Q: The target is a tRNA-binding domain-containing protein from Candidatus Doudnabacteria: MKFYIKWLKGFAGWTQPLPSGKGGDLRGRSSQNSALAPVMGDFPNVFVGEVLRVDKHPNADRLRLVAVSLGDRLVEPIVCGAFNFDVGDLVVLALPGAQIVRNIHTAEHEPFVLKKATIRGIESQGMICAAFELGAGSLTDKPEIVVVTKPVSPGAQFSSKMLE

The starting nanobody, numbered sequentially along its chain, is: QVQLQESGGGLEQPGGSLRLSCATSGVIVSTYLTGWYRQAPGKQRELVATFGRGGERYYADFVEGRFTISRDNAKNTVYLQMNGLRPEDTAVYYCHAKRRDSDTGERLDYWGQGTQVTVSS

Computed backbone of the complex, before any changes:
């Protein structure tokens, strides 16, 4: 996160507003129905998962490959740039199709629908969420994801009460 | 007080079998990530197998289908069934349980004392 956040601000081409078409999309996303409406108290396609394995990314020193259990299935590899968690932690895993509340990697922080992404040559099968991406908390200087400490079973659909 | 007590180690011949048990007390074992690690003389401790809270199992590559981890929640016990033993499986085997404390977020990390497995060459 530290490099990505500072890199985004230093990348002037990405921080400038886009013409009305995209401005309209961003304005629409910031309306009454933006961050909260898709969830209605829950986060579809977002689950609590158990970290079962963490490996170094073969092509990037600041990335890790993670295997996350949802109880009835294992999702791997997941590319993650945060180091504030390890094997045995419960994390918040968004699968493809999830609506992410705030994009941590853009200046506009627009909502988006998660797709599989290739990151430094590895196709990530999901995203381990930061609090900011779930509509909670502020941006941090370094990459940090949510660690769920409540007694939640792997595979439970995520809700914001699990962080209270 | 939390205790993890391993048993079932011993001397075995190549191709033989052993069943390791890890009796736990002071915890509800199903609320922890549990697993088995091993340490051979002069080597670093290495993961053998884990049993997730939700029942997902993971094995190190060197296991090659020979070992099976399991958990009996009623007996609060974790097992490692070891078949097809090889001399390179000779090590002290440790039971391990970990989670985050729900209130503080502190890592709770417990190890047993270990049980010796020796496979003759």
């Amino acid at each position: 996160m530290k490099f990505y956040i500072k890199w985004l601000k230093g990348f002037a081409g990405w921080t400038q507003p886009l013409p009305s078409g995209k401005g309209g999309d961003l304005r629409g996303r910031s309306s009454q129905n933006s961050a909260l409406a898709p969830v209605m108290g829950d986060f579809p396609n977002v689950f609590v998962g158990e970290v079962l394995r963490v490996d170094k990314h073969p092509n990037a020193d600041r990335l890790r490959l993670v295997a996350v259990s949802l109880g009835d299935r294992l999702v791997e590899p997941i590319v993650c740039g945060a180091f504030n968690f390890d094997v045995g932690d419960l994390v918040v895993l968004a699968l493809p199709g999830a609506q992410i509340v705030r994009n941590i990697h853009t200046a506009e922080h627009e909502p988006f629908v998660l797709k599989k992404a290739t990151i430094r040559g590895i196709e990530s099968q999901g995203m381990i969420c930061a609090a900011f991406e779930l509509g909670a908390g502020s941006l941090t200087d370094k990459p940090e994801i949510v660690v769920v400490t409540k007694p939640v079973s792997p595979g439970a659909q995520f809700s914001s009460k699990m962080l209270e | 007080q939390v205790q993890l007590q391993e048993s079932g180690g011993g001397l075995e011949q190549p191709g033989g079998s052993l069943r390791l048990s890890c009796a736990t007390s002071g915890v509800i074992v199903s609320t922890y990530l549990t697993g088995w690690y091993r340490q051979a003389p002069g080597k670093q401790r290495e993961l053998v197998a884990t049993f997730g809270r939700g029942g997902e199992r993971y094995y190190a590559d060197f296991v090659e289908g020979r070992f099976t981890i399991s958990r009996d929640n009623a007996k609060n016990t974790v097992y490692l069934q070891m078949n097809g033993l090889r001399p390179e499986d000779t090590a002290v085997y440790y039971c391990h349980a970990k989670r985050r404390d729900s209130d503080t977020g502190e890592r709770l990390d417990y190890w047993g004392q270990g049980t010796q497995v020796t496979v003759s060459s």

A: All structures and binding outcomes here come from computed models of the complex, not from measurements.

Q: The first step puts arginine in place of the binder's Tyr58, asparagine in place of Asp101, lysine in place of Ser102 and glycine in place of Arg107. In that order, the old residues rest against target Arg53, graze Thr149, hydrogen-bond to Thr149 and form a salt bridge with Asp89. Is complex formation favoured or disfavoured?

A: Disfavoured in the prediction, so the start remains the running best. The binder docks differently: Arg58 hydrogen-bonds to target Asp61's backbone and meets Phe83 and the like-charged Arg64. Asn101 and Lys102 make no steady contact, while Gly107 forms a backbone hydrogen bond with target Thr149. Losing the original CDR3 anchors may permit the shift.

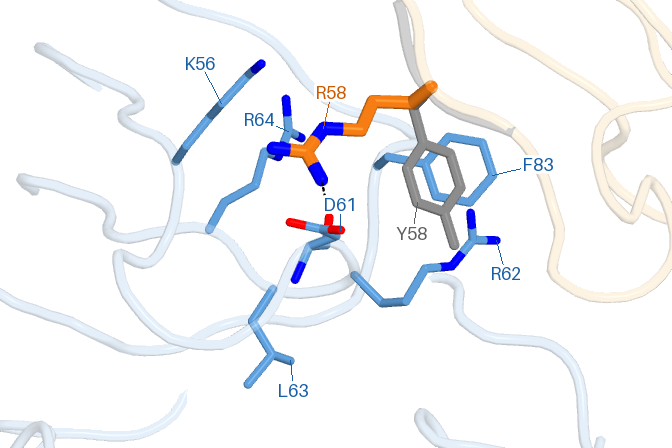
Arginine (orange) in place of Tyr58 (gray), with the poses overlaid and target Asp61, Arg64 and Phe83 in blue. The close-ups each come from a single predicted structure, whose polar contacts are dashed; the text follows the consensus of the predictions, so the two can differ.

Q: Next comes histidine in place of Leu33, which lies against target Val87 and Gly88, and tryptophan in place of Tyr58, against target Arg53. Does this impair binding?

A: No, it improves predicted binding and becomes the running best. His33 keeps the Gly88 contact and hydrogen-bonds to target Glu50, while Trp58 only brushes target Arg53. Binder Arg99 also gains a hydrogen bond to target Thr149's backbone. A polar partner for Glu50 plausibly helps, though neither edit is isolated.

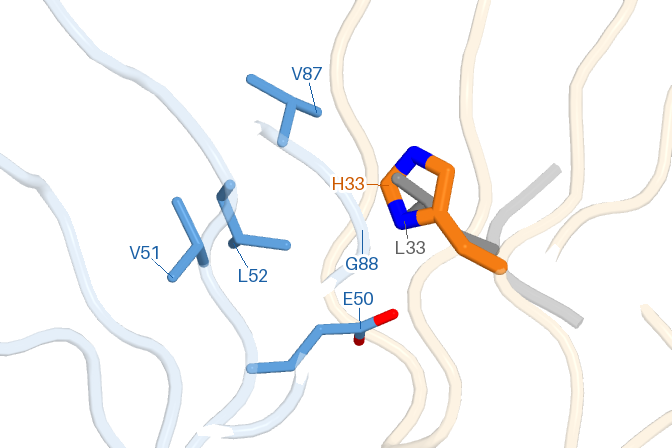
Histidine in place of Leu33, with target Glu50, Val87 and Gly88.

Q: Is it neutral to put valine in place of His33, the partner of target Glu50, and tyrosine in place of Trp58, which brushes target Arg53?

A: No, it is predicted to be very detrimental. Val33 touches target Glu50 and Gly88, but its side chain cannot hydrogen-bond. Tyr58 hydrogen-bonds to target Arg53 and meets Leu52, Ala67 and Glu76. Those gains apparently cannot offset the lost bond and the contacts lost with target Pro154 and Thr149.

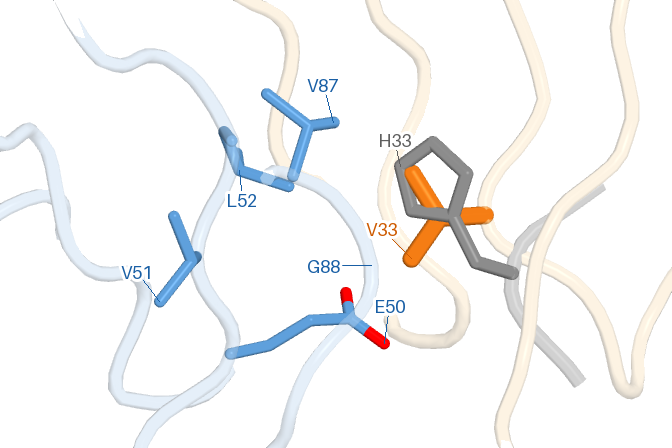
Valine in place of His33, with target Glu50, Val87 and Gly88.

Q: Now take valine in place of Gly52, isoleucine in place of binder Arg53, tyrosine in place of Trp58 and histidine in place of Arg100. Gly52 grazes target Glu50 and Trp58 grazes target Arg53, while the two binder arginines form salt bridges with target Glu50 and Asp89 respectively. Is the complex favoured or disfavoured?

A: Strongly disfavoured in the model, so the edits are dropped. No reliable docking emerges, leaving the new contacts unknown. Removing both salt bridges is a likely cause.

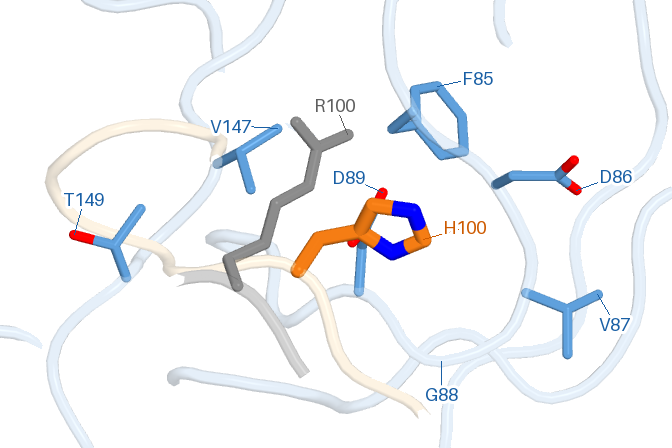
Histidine in place of Arg100, with target Asp89, Val147 and Thr149.

Q: What about phenylalanine in place of His33, bonded to target Glu50, with tyrosine in place of Glu56, which sits against target Leu52? Is binding impaired?

A: No, modelled binding improves, and both edits join the running best. Phe33 contacts target Glu50, Val87 and Gly88, Tyr56 covers target Leu52 and Leu74, and binder Arg100 gains a hydrogen bond to target Asn84's backbone. A ring probably suits those leucines better than a carboxylate does, and histidine's hydrogen bond appears dispensable.

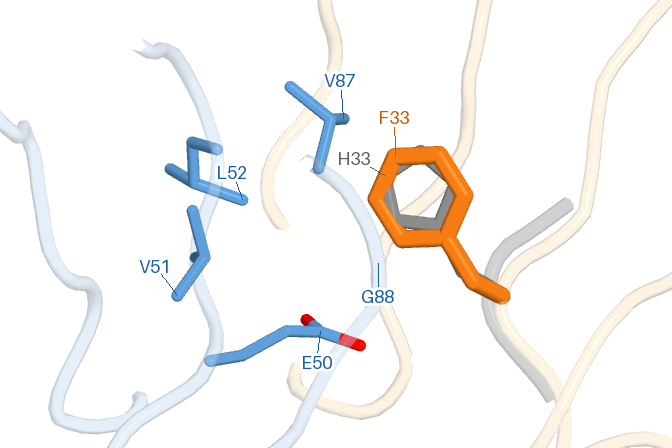
Phenylalanine in place of His33, with target Glu50, Val87 and Gly88.

Q: The next step puts arginine in place of Gly52, which grazes target Glu50, and histidine in place of binder Arg53. That residue pairs with Glu50, hydrogen-bonds to target Gly88's backbone and lies along Leu90 and Pro154. Is this neutral?

A: No, the predicted harm is large, and the binder cannot be placed with confidence. An arginine next door seemingly cannot replace Arg53, although crowding at position 52 could also be responsible.

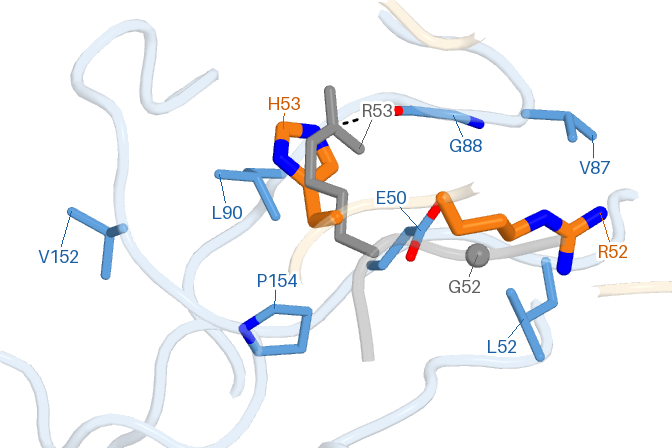
Arginine in place of Gly52 and histidine in place of binder Arg53, with target Glu50, Leu90 and Pro154.

Q: Consider threonine in place of Ile28, phenylalanine in place of Tyr32, arginine in place of Phe33 and tyrosine in place of Arg107. The first two positions lack steady contacts, Phe33 touches target Glu50, Val87 and Gly88, and Arg107 now only skims the target loop around Asp86 and Asp89. Is complex formation favoured or disfavoured?

A: Favoured in the prediction, and all four edits carry forward. Arg33 hydrogen-bonds to target Leu52's backbone while lying against Val87 and Gly88. Tyr107 hydrogen-bonds to target Asp89 and the backbone of Asp86. Thr28 has no steady contact and Phe32 merely grazes target Glu50, so positions 33 and 107 seem the likelier contributors, though neither is tested alone.

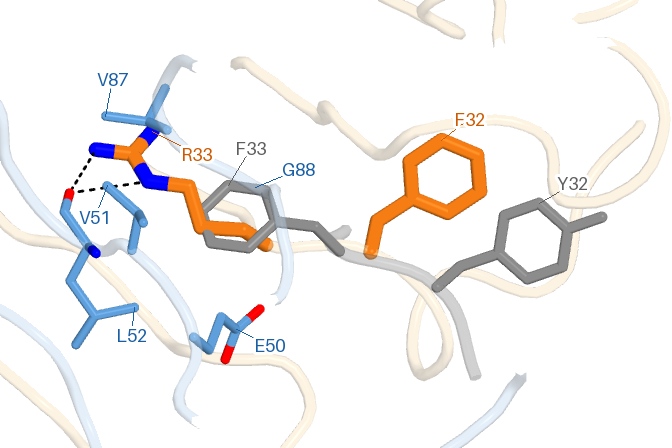
Arginine in place of Phe33 and phenylalanine in place of Tyr32, with target Glu50, Leu52 and Val87.

Q: Does binding suffer with alanine in place of Gly52, which lightly touches target Glu50 and Leu52, and tyrosine in place of Arg99, which skims target Gly88?

A: Yes, predicted binding is severely impaired. Ala52 presses against target Leu52, and Tyr99 finds no stable partner. Binder Arg53 loses its salt bridge to target Glu50 and its contacts with Leu90 and Pro154, suggesting that even a methyl group at position 52 may displace its neighbour.

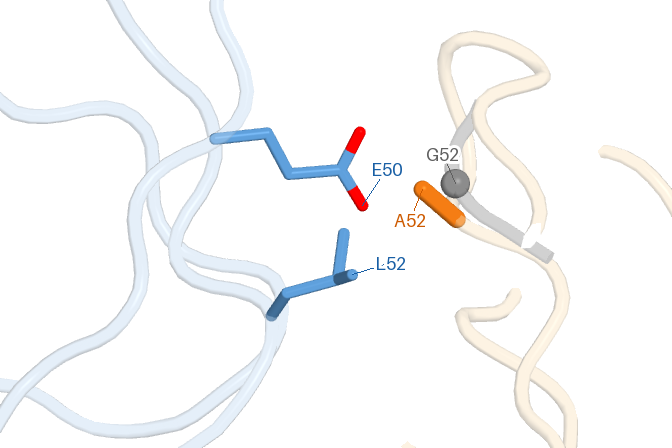
Alanine in place of Gly52, with target Glu50 and Leu52.

Q: Next are leucine in place of Arg33, tyrosine in place of Trp58, leucine in place of Ser102 and arginine in place of Tyr107. Arg33 hydrogen-bonds to target Leu52, and Tyr107 to target Asp86 and Asp89; Trp58 and Ser102 rest on target Arg53 and Thr149 respectively. Is the step neutral?

A: No, it is computed to be highly detrimental. Leu33 keeps the packing without the hydrogen bond, Tyr58 still meets target Arg53, and Leu102 hardly reaches target Thr149. Arg107 forms a salt bridge with target Asp89, which apparently fails to repay the lost hydrogen bonds.

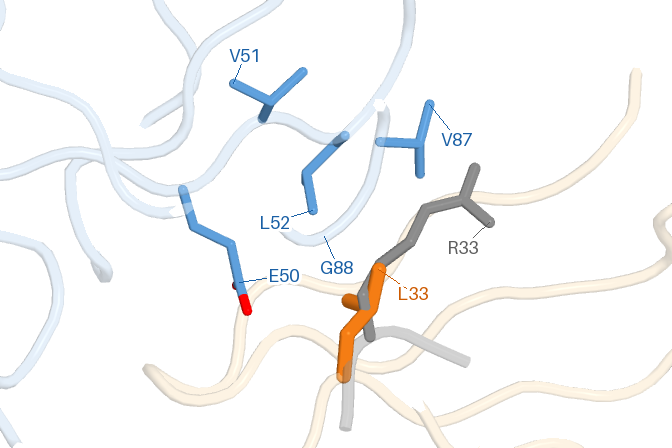
Leucine in place of Arg33, with target Leu52, Val87 and Gly88.

Q: Binder Tyr56 now spans target Leu52, Ser69 and the loop from Gly71 to Leu74, and Trp58 rests on target Arg53. Is the complex favoured or disfavoured by valine in place of Tyr56 and tyrosine in place of Trp58?

A: Heavily disfavoured, according to the model. Val56 touches target Pro154 instead, and Tyr58 has no lasting contact. Valine is probably too short to cover the patch that the ring fills.

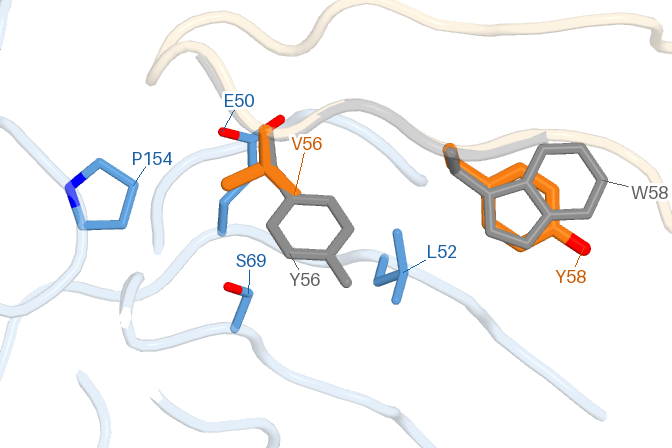
Valine in place of Tyr56 and tyrosine in place of Trp58, with target Leu52, Ser69 and Pro154.

Q: Another step puts isoleucine in place of Val29, leucine in place of Arg33, glutamate in place of Tyr56 and tyrosine in place of Trp58. Val29 has no steady contact; the others engage target Leu52, the Leu74 loop and Arg53 respectively. Does it impair binding?

A: Yes, expected binding falls sharply. Ile29 finds no partner, Leu33 keeps only target Val87 and Gly88, and Glu56 reaches target Leu52, Ser69 and Leu74 but misses Gly71 to Arg73. Tyr58 packs more widely, yet the lost loop coverage and backbone hydrogen bond probably matter more.

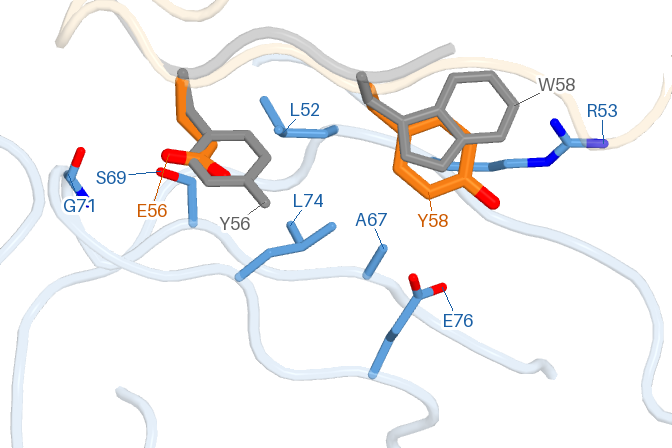
Glutamate in place of Tyr56 and tyrosine in place of Trp58, with target Leu52, Arg53 and Leu74.

Q: Is arginine in place of Trp58, which rests on target Arg53, neutral when combined with glutamate in place of Lys98, now salt-bridged to target Asp86?

A: No, the prediction is far worse, with no dependable pose. Repulsion is plausible at both sites, since the earlier pose would set arginine beside arginine and glutamate beside aspartate.

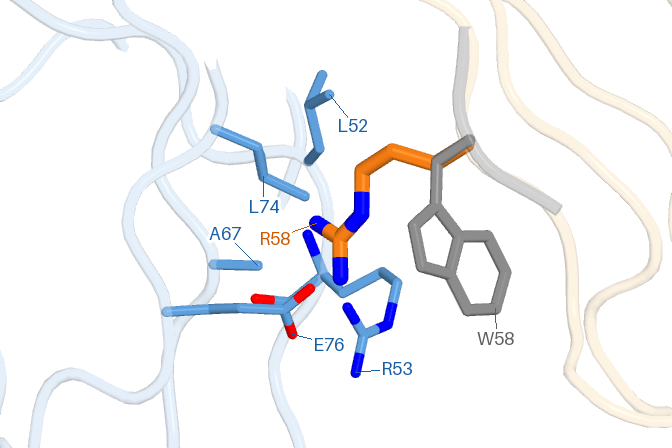
Arginine in place of Trp58, with target Arg53, Leu74 and Glu76.

Q: Suppose serine goes in place of binder Arg53 and threonine in place of Arg100, the respective partners of target Glu50 and Asp89. Is complex formation favoured or disfavoured?

A: It is predicted to be strongly disfavoured, and the binder's placement is uncertain. Short, uncharged side chains presumably supply neither the reach nor the charge for these carboxylates.

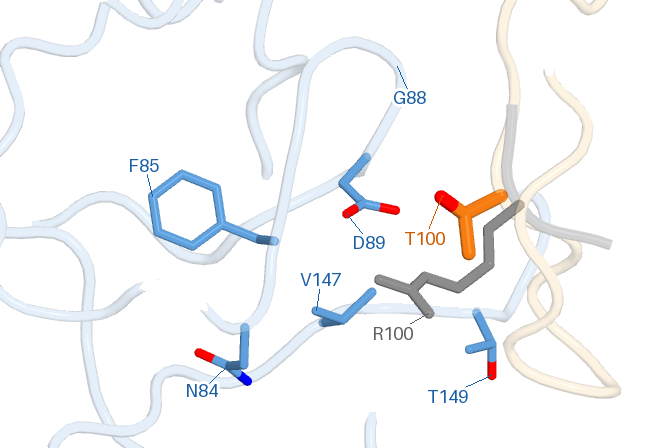
Threonine in place of Arg100, with target Asp89, Val147 and Thr149.

Q: Now come leucine in place of Tyr56, arginine in place of Lys98, tyrosine in place of Arg100 and lysine in place of Ser102. The old residues contact the target's Leu74 loop, Asp86, Asp89 and Thr149 respectively. Is binding impaired?

A: Yes, greatly in the model, which yields no trustworthy arrangement. Losing Arg100's charge and Tyr56's ring could explain it, but there are no contacts to confirm that.

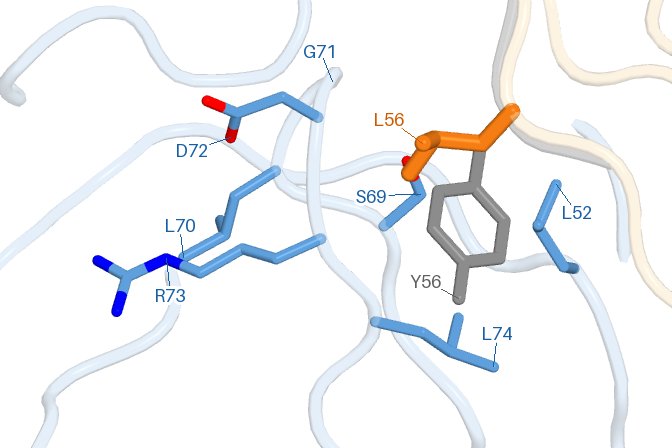
Leucine in place of Tyr56, with target Leu52, Ser69 and Leu74.

Q: Take phenylalanine in place of Tyr56, lysine in place of Arg100, asparagine in place of Ser102 and serine in place of Tyr107. On the target, Tyr56 covers the Leu74 loop, Ser102 meets Thr149, and Arg100 and Tyr107 both engage Asp89. Is this neutral?

A: No, it is predicted to be very detrimental, with no convincing docking, so the running best stands. Keeping a ring at 56 and a charge at 100 is not enough here. Shrinking Tyr107 may contribute, but the cause is unresolved.

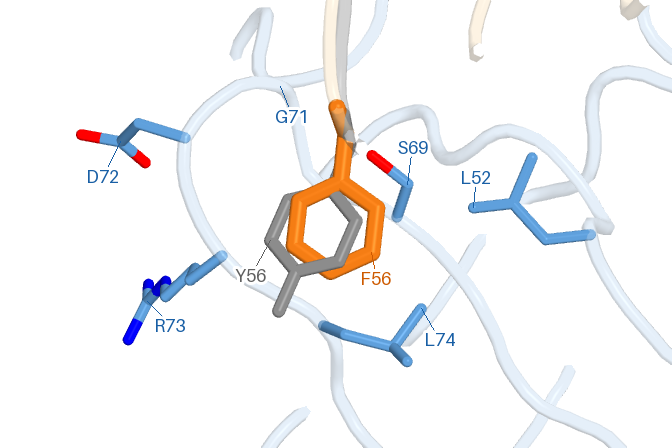
Phenylalanine in place of Tyr56, with target Leu52, Asp72 and Leu74.

Q: Which design is best overall?

A: The one carrying Thr28, Phe32, Arg33, Tyr56, Trp58 and Tyr107 has a confidently modelled interface and far better predicted binding than the start: QVQLQESGGGLEQPGGSLRLSCATSGVTVSTFRTGWYRQAPGKQRELVATFGRGGYRWYADFVEGRFTISRDNAKNTVYLQMNGLRPEDTAVYYCHAKRRDSDTGEYLDYWGQGTQVTVSS

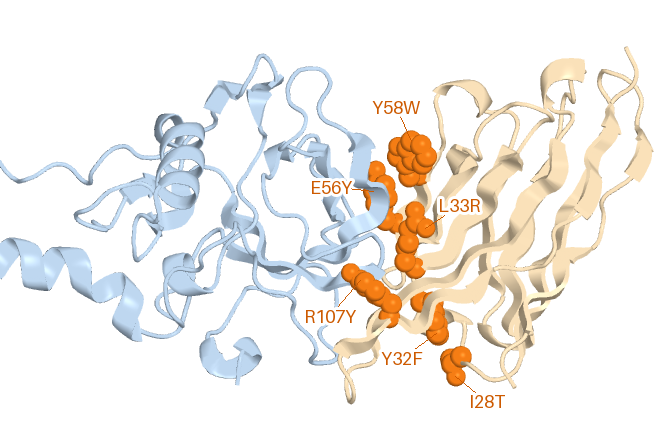
The whole complex, with the target pale blue, the binder pale orange and side chains that differ from the start as orange spheres.

Q: What does this target want from a binder?

A: The predictions favour long, positive side chains facing its acids: binder Arg53 at target Glu50, Lys98 at Asp86 and Arg100 at Asp89. They also favour residues that combine packing with hydrogen bonding, namely Arg33 at target Leu52 and Tyr107 at target Asp86 and Asp89. Broad aromatic rings complete the interface, with Tyr56 across target Leu52 and the Leu74 loop, and Trp58 on target Arg53.

The models argue against enlarging binder Gly52, shortening residues 33, 56 or 107, removing the salt bridges at 53, 98 and 100, or bringing like charges together. Because every step combines edits, each single-position preference remains an inference.